The target is an aminomethyltransferase folate-binding domain-containing protein from a Planctomycetaceae bacterium.

Target sequence: MSLPITRTSPILPPASPGASRDVAGASLALWFDDAEQERRAAQRLALCDLSSLPRVGYKGNAATNWLREQQVPIPAETFESKRLRDGGIVLKVASDEYFLEAGPTGLDLPPQVANFPPECFPIVREDSSIVLCGVRSKDVLQQVCGYDFSTAALDRVVYTRLAGVDAAVFPASGFPQPLVKIWSDRSYAVSLWNSLVEICAEFEGPIIGAQALFTDLA

Starting minibinder sequence: DYEYREDEYESDYGEVVVREYLNYPPPFFSRYLLEFRDEDGNVVLYETNRDLEEIIRELGLRR

Predicted starting complex, target first:
């Protein structure tokens, strides 16, 4: 039996995208109005919905070794991260628990297998996944969060509240501009997104497609 | 170890065990953990902060 899982975003797009691509069976908007204008907006302030990217967790005494066998790099300490081959991320969220999100190709995650070893348990992830980026992103975070991100380390996840909802917040390295990945439970997604959209609009930060964030998207 | 309680439910797809953490584990843990079996018999987990009544209704869980 499989849990009926949705990877479609719970967030309604602002408009029909001008271009999109399939990522492991789900649609990812590449740009809405103008890819170049959106890339420039990403440098200053923008929001992007990446909820259609695949996500999975693994937990148990055998999870670390199983992930190593799948060629997944293992973070040394809890809350640390490593990058997957095609832009994905692996987080160590507890001593025996990991959270993975694929990059924009959708191909970074370990394969589905017919049999897991004992004490290695896959975890269904249906989280919302959004990006807040640009040099003004700290101004937006300051309005919705009591945690001081000016002292936050890159590539280390912080679990906190944003705009009244629990979220995992991840300041990411590897982009020309500041970029923060935000995961929250699917049930909070619309509330969190709407709050961020409203605040970003005050700073003239638009919603953008994924192509503005990743240089090799077709 | 975190304090929790478990309840067992039936569903159209088999038994589902629901664990609720009573003291809210550290911030990165979810309030609920559900345990299912997939079509190959593997134990699969689902961690969520969704409302339990909503989960029961959506998944067709019965006692």
């Amino acid at each position: 039996m499989s849990l009926p899982i949705t990877r479609t975003s719970p967030i309604l797009p602002p408009a029909s995208p001008g271009a999109s691509r399939d990522v492991a069976g789900a649609s990812l908007a590449l740009w809405f109005d103008d890819a170049e204008q959106e890339r420039r907006a990403a440098q200053r302030l923008a929001l992007c919905d990446l909820s259609s990217l695949p996500r999975v967790g693994y937990k148990g005494n055998a999870a670390t070794n199983w992930l190593r066998e799948q060629q997944v790099p293992i973070p040394a300490e809890t809350f640390e991260s490593k990058r997957l081959r095609d832009g994905g991320i692996v987080l160590k969220v507890a001593s025996d628990e990991y959270f993975l999100e694929a990059g924009p190709t959708g191909l970074d995650l370990p394969p589905q297998v017919a049999n897991f070893p004992p004490e290695c348990f896959p975890i269904v992830r249906e989280d919302s996944s959004i990006v807040l980026c640009g040099v003004r992103s700290k101004d937006v975070l300051q309005q919705v969060c009591g945690y001081d991100f000016s002292t936050a380390a890159l590539d280390r996840v912080v679990y906190t509240r944003l705009a009244g909802v629990d979220a995992a917040v991840f300041p990411a390295s590897g982009f020309p501009q500041p970029l923060v990945k935000i995961w929250s439970d699917r049930s909070y997604a619309v509330s969190l997104w709407n709050s961020l959209v409203e605040i970003c609009a005050e700073f003239e930060g638009p919603i953008i497609g994924a192509q503005a964030l990743f240089t090799d998207l077709a | 170890d975190y304090e929790y309680r478990e309840d067992e439910y039936e569903s159209d797809y088999g038994e589902v065990v629901v664990r609720e953490y009573l003291n809210y584990p550290p911030p990165f843990f979810s309030r609920y953990l559900l345990e299912f079996r997939d079509e190959d018999g593997n134990v699969v987990l689902y961690e969520t902060n969704r409302d339990l009544e909503e989960i029961i209704r959506e998944l067709g869980l019965r006692r």

Every structure and binding outcome here is a prediction, and none comes from a measurement.

## Candidate 1

What does L45E/Y46F do in the binder's fourth strand? The result is expected to be a weaker binder. In the starting design, L45 rests against target K59, F121 and I123 and forms backbone hydrogen bonds with target P122 and V124. Binder Y46 hydrogen-bonds to target E126. Adding charge at a largely nonpolar site and removing a hydroxyl could both hurt, though no reliable pose emerges.

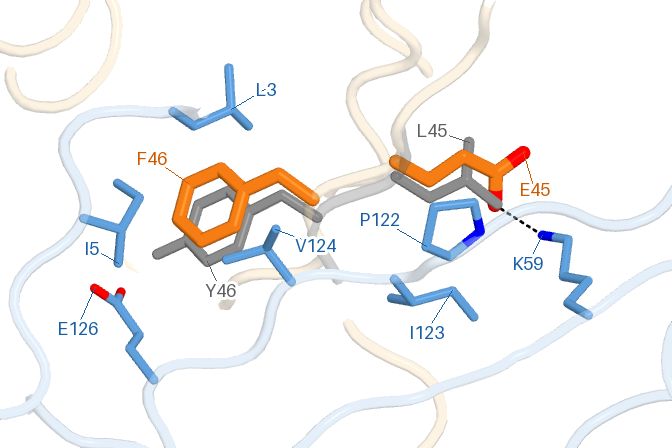
L45E/Y46F near target K59, I123 and E126, with old side chains gray, new ones orange and target residues blue. Dashes in these pictures mark polar contacts in a single prediction; the text counts only contacts that most of the models share.

## Candidate 2

How does S11H/L45V fare, keeping position 45 nonpolar? The calculation strongly disfavors it, and its placement is uncertain. Binder loop residue S11 only grazes target M1, so suspicion falls on valine, which may be too short to reproduce leucine's packing.

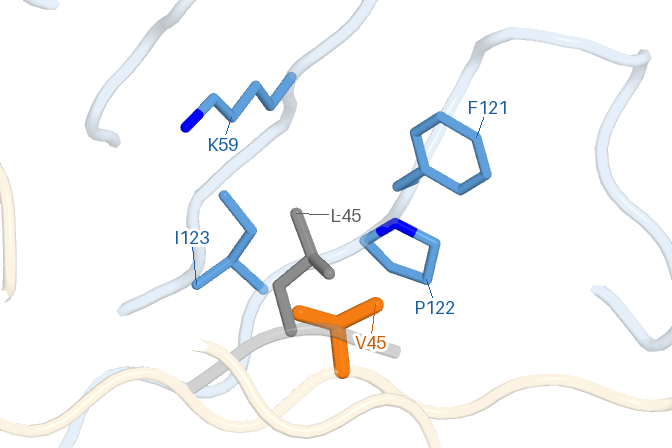
L45V beside target K59, F121, P122 and I123.

## Candidate 3

Does F28M/R37K make a difference? It is predicted to be tolerated, without a gain, and is not kept. Binder loop residue F28 contacts target V93 and Y159, while methionine retains only Y159. At position 37 in the third strand, either side chain merely brushes target M1.

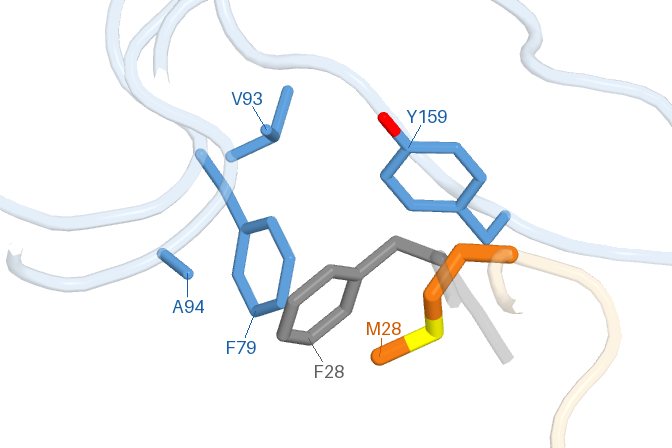
F28M near target F79, V93, A94 and Y159.

## Candidate 4

What about F28I/Y46G? This pair is predicted to be very damaging, and no dependable pose results. Glycine removes the ring that lies against target L3, V124 and E126 and may loosen the binder's strand. Isoleucine's share cannot be separated out.

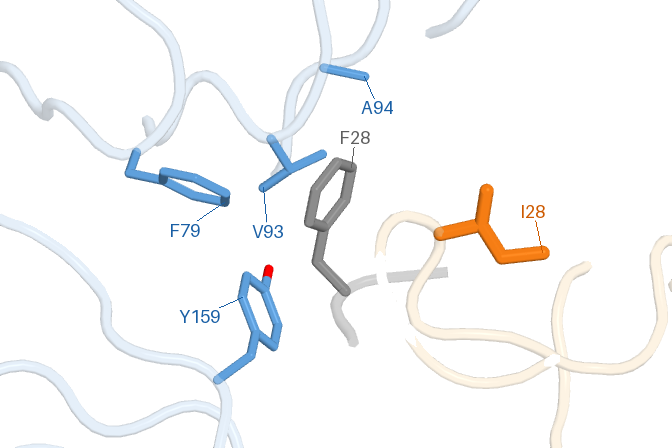
F28I laid onto the earlier pose, near target V93 and Y159.

## Candidate 5

How does the fourth strand take Y46L/E47M? The calculation disfavors the pair. Binder E47 lies close to the like-charged target E97, but also touches target I123 and forms a salt bridge with target R125. The new pose is uncertain, yet these nonpolar side chains can supply neither that bridge nor Y46's hydrogen bond.

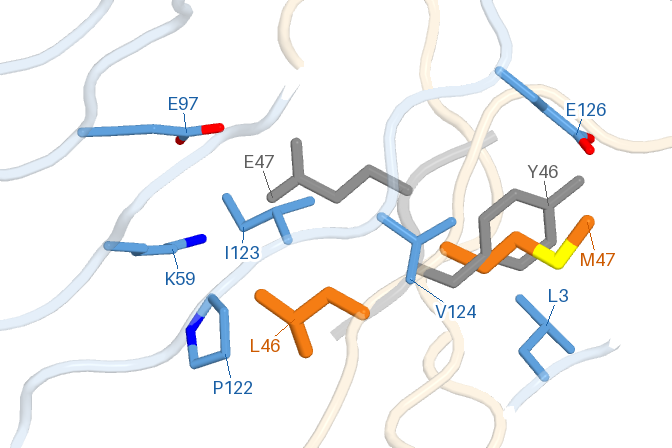
Y46L/E47M laid onto the earlier pose, near target E97, I123, V124 and E126.

## Candidate 6

What follows from F29I/L59I? Predicted binding is about the same, so the starting design stays. Neither residue at loop position 29 touches the target steadily. In the binder's helix, I59 keeps L59's contact with target L3 but loses target P4.

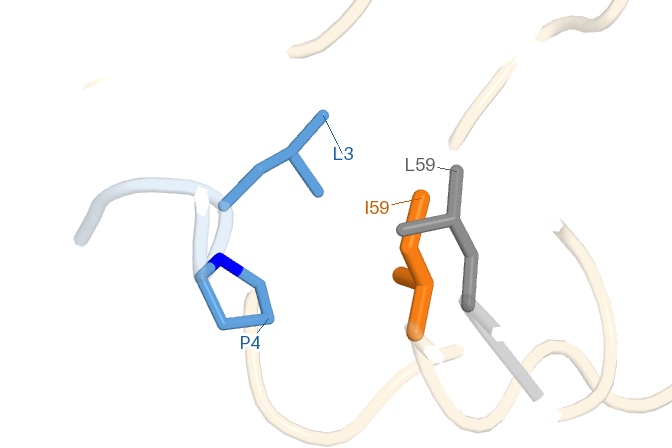
L59I beside target L3 and P4.

## Candidate 7

Where does L45E/T48I lead? It is expected to give a much weaker binder, with no trustworthy pose. Binder T48 only skims target D185, whereas L45 is well packed. Charge at position 45 is again a plausible cause, although T48I may add to the cost.

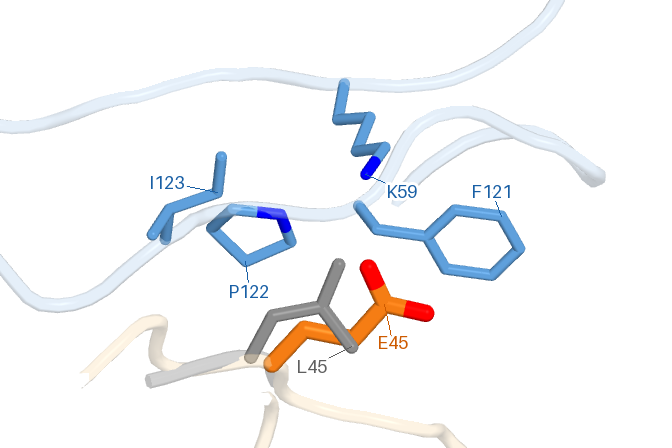
L45E laid onto the earlier pose, beside target K59, F121 and I123.

## Candidate 8

What do the loop replacements L22P/F28N bring? The calculation favors them, making this the best design so far. Binder N28 keeps the contact with target Y159 and gives up target V93. Position 22 has no steady target contact before or after, though proline may stiffen the loop. Elsewhere, binder Y13 gains target L3 and P4. Neither replacement can be credited alone.

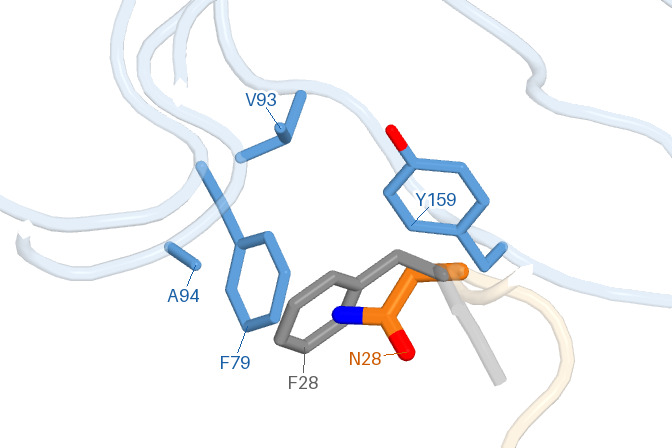
F28N near target F79, V93, A94 and Y159.

## Candidate 9

Does L34Y/I56L, in the third strand and helix, matter? It is predicted to be advantageous and is carried forward. Neither position contacts the target steadily in either form, so the effect is probably indirect. Binder Y24 gains a hydrogen bond to target E97, and binder F29 now settles against target D127 and Y159.

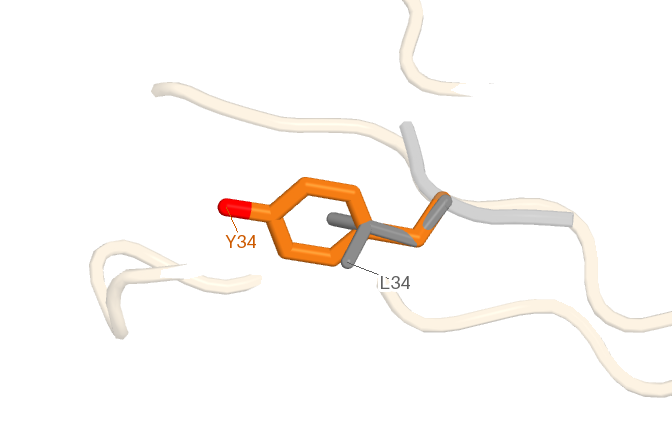
L34Y, with no target residue close enough to be drawn.

## Candidate 10

What happens with N28F/S30A? A weaker binder is expected. N28 by now hardly reaches target Y159, while the restored phenylalanine meets target V93, F99 and R125. However, alanine loses S30's hydrogen bond to target D185, the pose shifts, and binder Y24 loses its bond to target E97. The added packing apparently does not compensate.

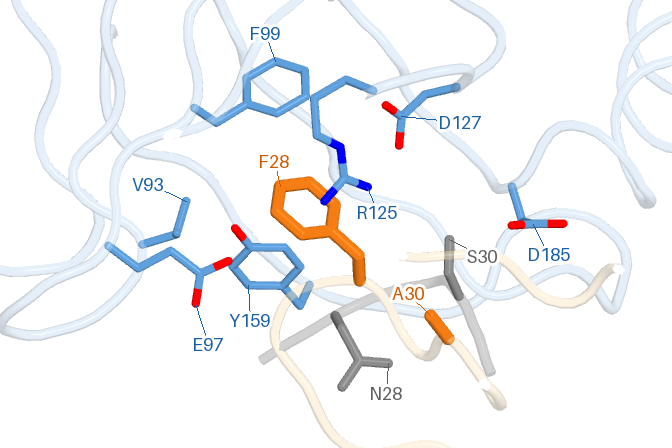
N28F/S30A among target V93, F99, R125, Y159 and D185.

## Candidate 11

How do two threonines, L45T/E47T, suit the fourth strand? They are disfavored by the calculation. T45 preserves the backbone hydrogen bonds and the contact with target I123 but loses target K59 and F121. T47 loses the salt bridge to target R125. Side chains thus seem to matter even when strand pairing survives.

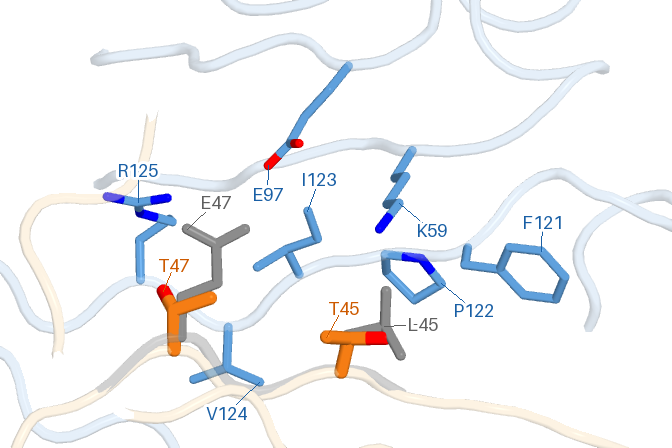
L45T/E47T beside target K59, F121, I123 and R125.

## Candidate 12

What does Y46S/L59Y do? It is predicted to be highly damaging, and the binder cannot be placed reliably. In the best design so far, Y46 lies against target V124 and L59 against target P4. Serine may be too small for the first site, or tyrosine too bulky for the second.

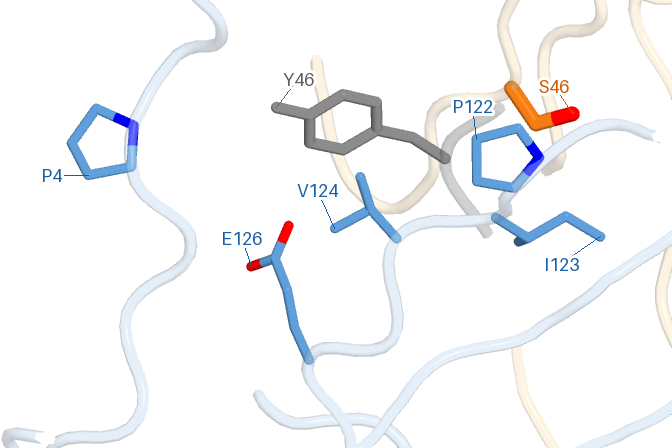
Y46S near target P4, V124 and E126.

## Candidate 13

How does D38E/L45R compare? The calculation strongly disfavors it and yields no convincing pose. Binder D38, which touches target M1 from the third strand, changes only modestly. Arginine is the likelier problem, suggesting that positive charge substitutes for leucine's nonpolar fit no better than negative charge.

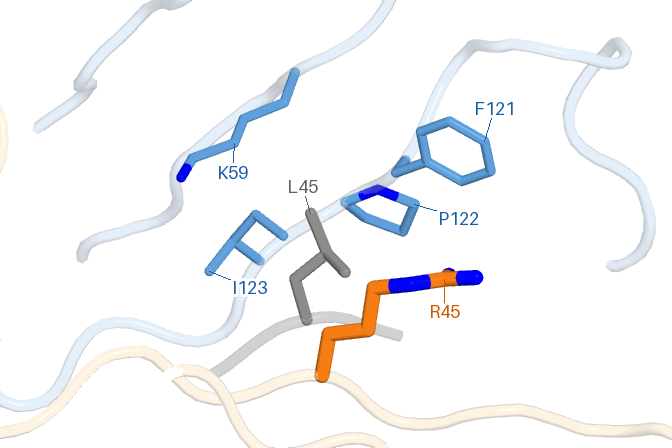
L45R beside target K59, F121, P122 and I123.

## Candidate 14

What comes of the single loop replacement P25R? It is expected to make a much stronger binder and becomes the best design so far. P25 has no steady target contact, and arginine only brushes target D166. Binder P27, however, moves from target F79 onto target V93, A94 and E97. Removing a proline may let the loop settle differently, perhaps helped by attraction to the acidic target D166.

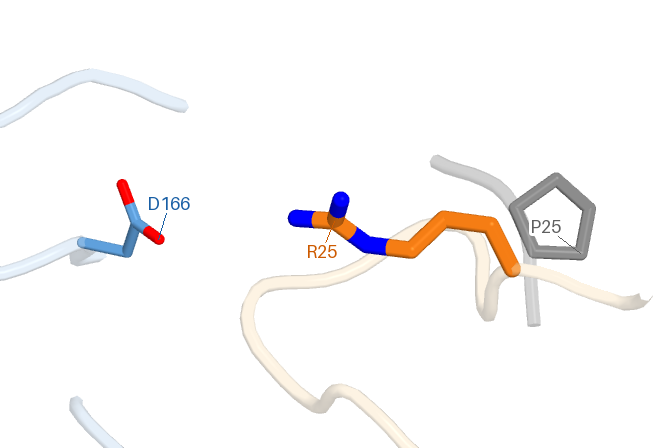
P25R near target D166.

## Candidate 15

How does that loop respond to P27A/F29Y? The pair is predicted to be damaging. Y29 keeps all of phenylalanine's contacts and adds a hydrogen bond to target D127, but A27 scarcely reaches target V93, A94 and E97. Lost proline packing may be responsible, although burying a hydroxyl can also carry a cost.

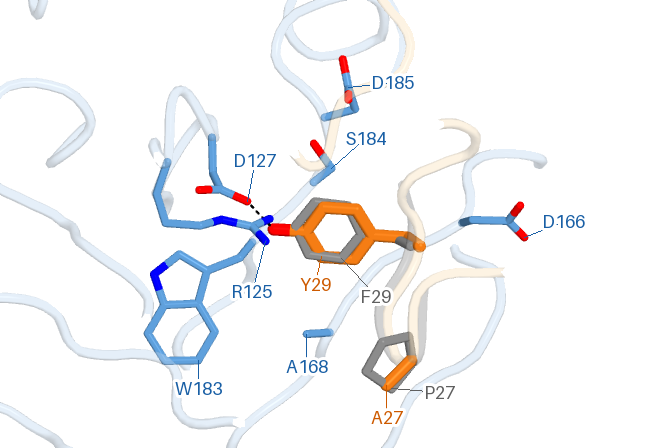
P27A/F29Y with target D127, D166, W183 and D185.

## Candidate 16

Does R31M, in the third strand, change anything? It is strongly disfavored by the calculation. Binder R31 hydrogen-bonds to target Y188, whereas methionine makes no lasting contact. Binder P27 also loses target V93, and binder F29 loses target D127 and W183. Arginine may therefore help position the loop, a role that a new bond from binder N49 to target Y188 apparently cannot fill.

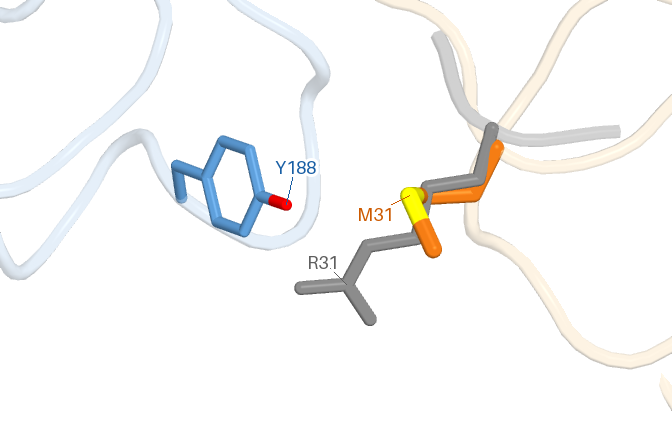
R31M near target Y188.

## Candidate 17

What is the effect of F29D/R37M? A far weaker binder is expected. Binder F29 sits in a pocket formed by target D127, Y159, D166, A167, A168, W183, S184 and D185. Aspartate only grazes target Y159 and D166, probably being too small and repelled by the acidic lining. Position 37 remains at the fringe of target M1, making F29D the likelier cause.

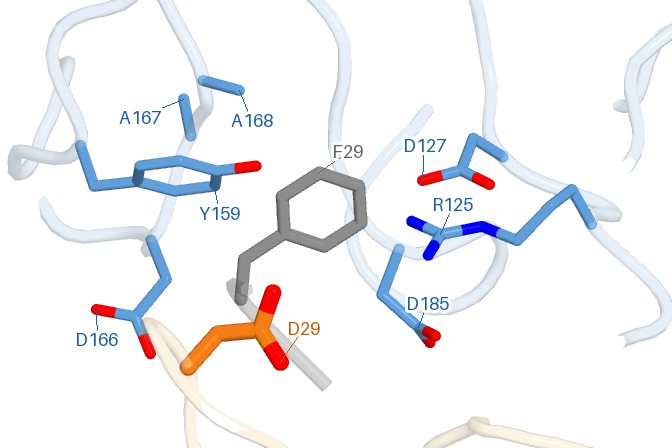
F29D among target D127, Y159, D166 and D185.

## What this target wants

The overall best design is candidate 14, which carries L22P/P25R/F28N/L34Y/I56L. It is predicted to bind far more strongly than the start, with a confidently modelled interface.

Final sequence: DYEYREDEYESDYGEVVVREYPNYRPPNFSRYLYEFRDEDGNVVLYETNRDLEEILRELGLRR

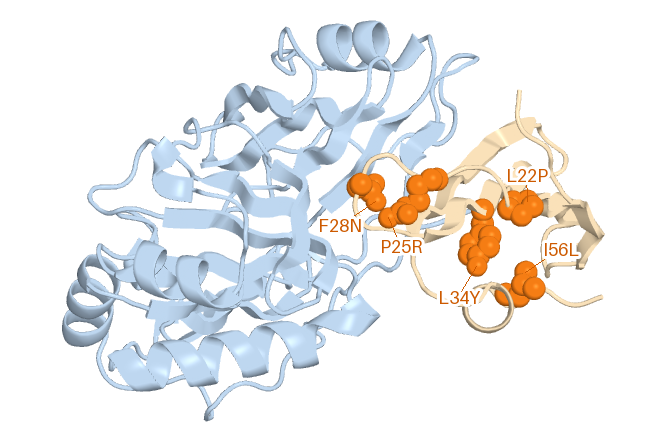
The final complex, with the target pale blue, the binder pale orange and side chains that differ from the start as orange spheres.

The predictions favor a binder strand paired with the backbone of target P122 and V124. On that strand, they favor leucine at 45 against target K59, F121 and I123, tyrosine at 46 over target V124, and glutamate at 47 bridging to target R125. Every candidate altering these positions is disfavored, though each changes two residues at once.

In the binder's loop, the predictions favor proline at 27 against target V93, A94 and E97, and phenylalanine at 29 in the pocket around target Y159 and W183. Position 28 does not need a ring. Single replacements give the clearest evidence, favoring arginine over proline at 25 and over methionine at 31, where it hydrogen-bonds to target Y188.

The calculations argue against charged or shorter side chains at binder position 45, tiny ones at 46, an acid at 29, and giving up the polar contacts of 31 and 47.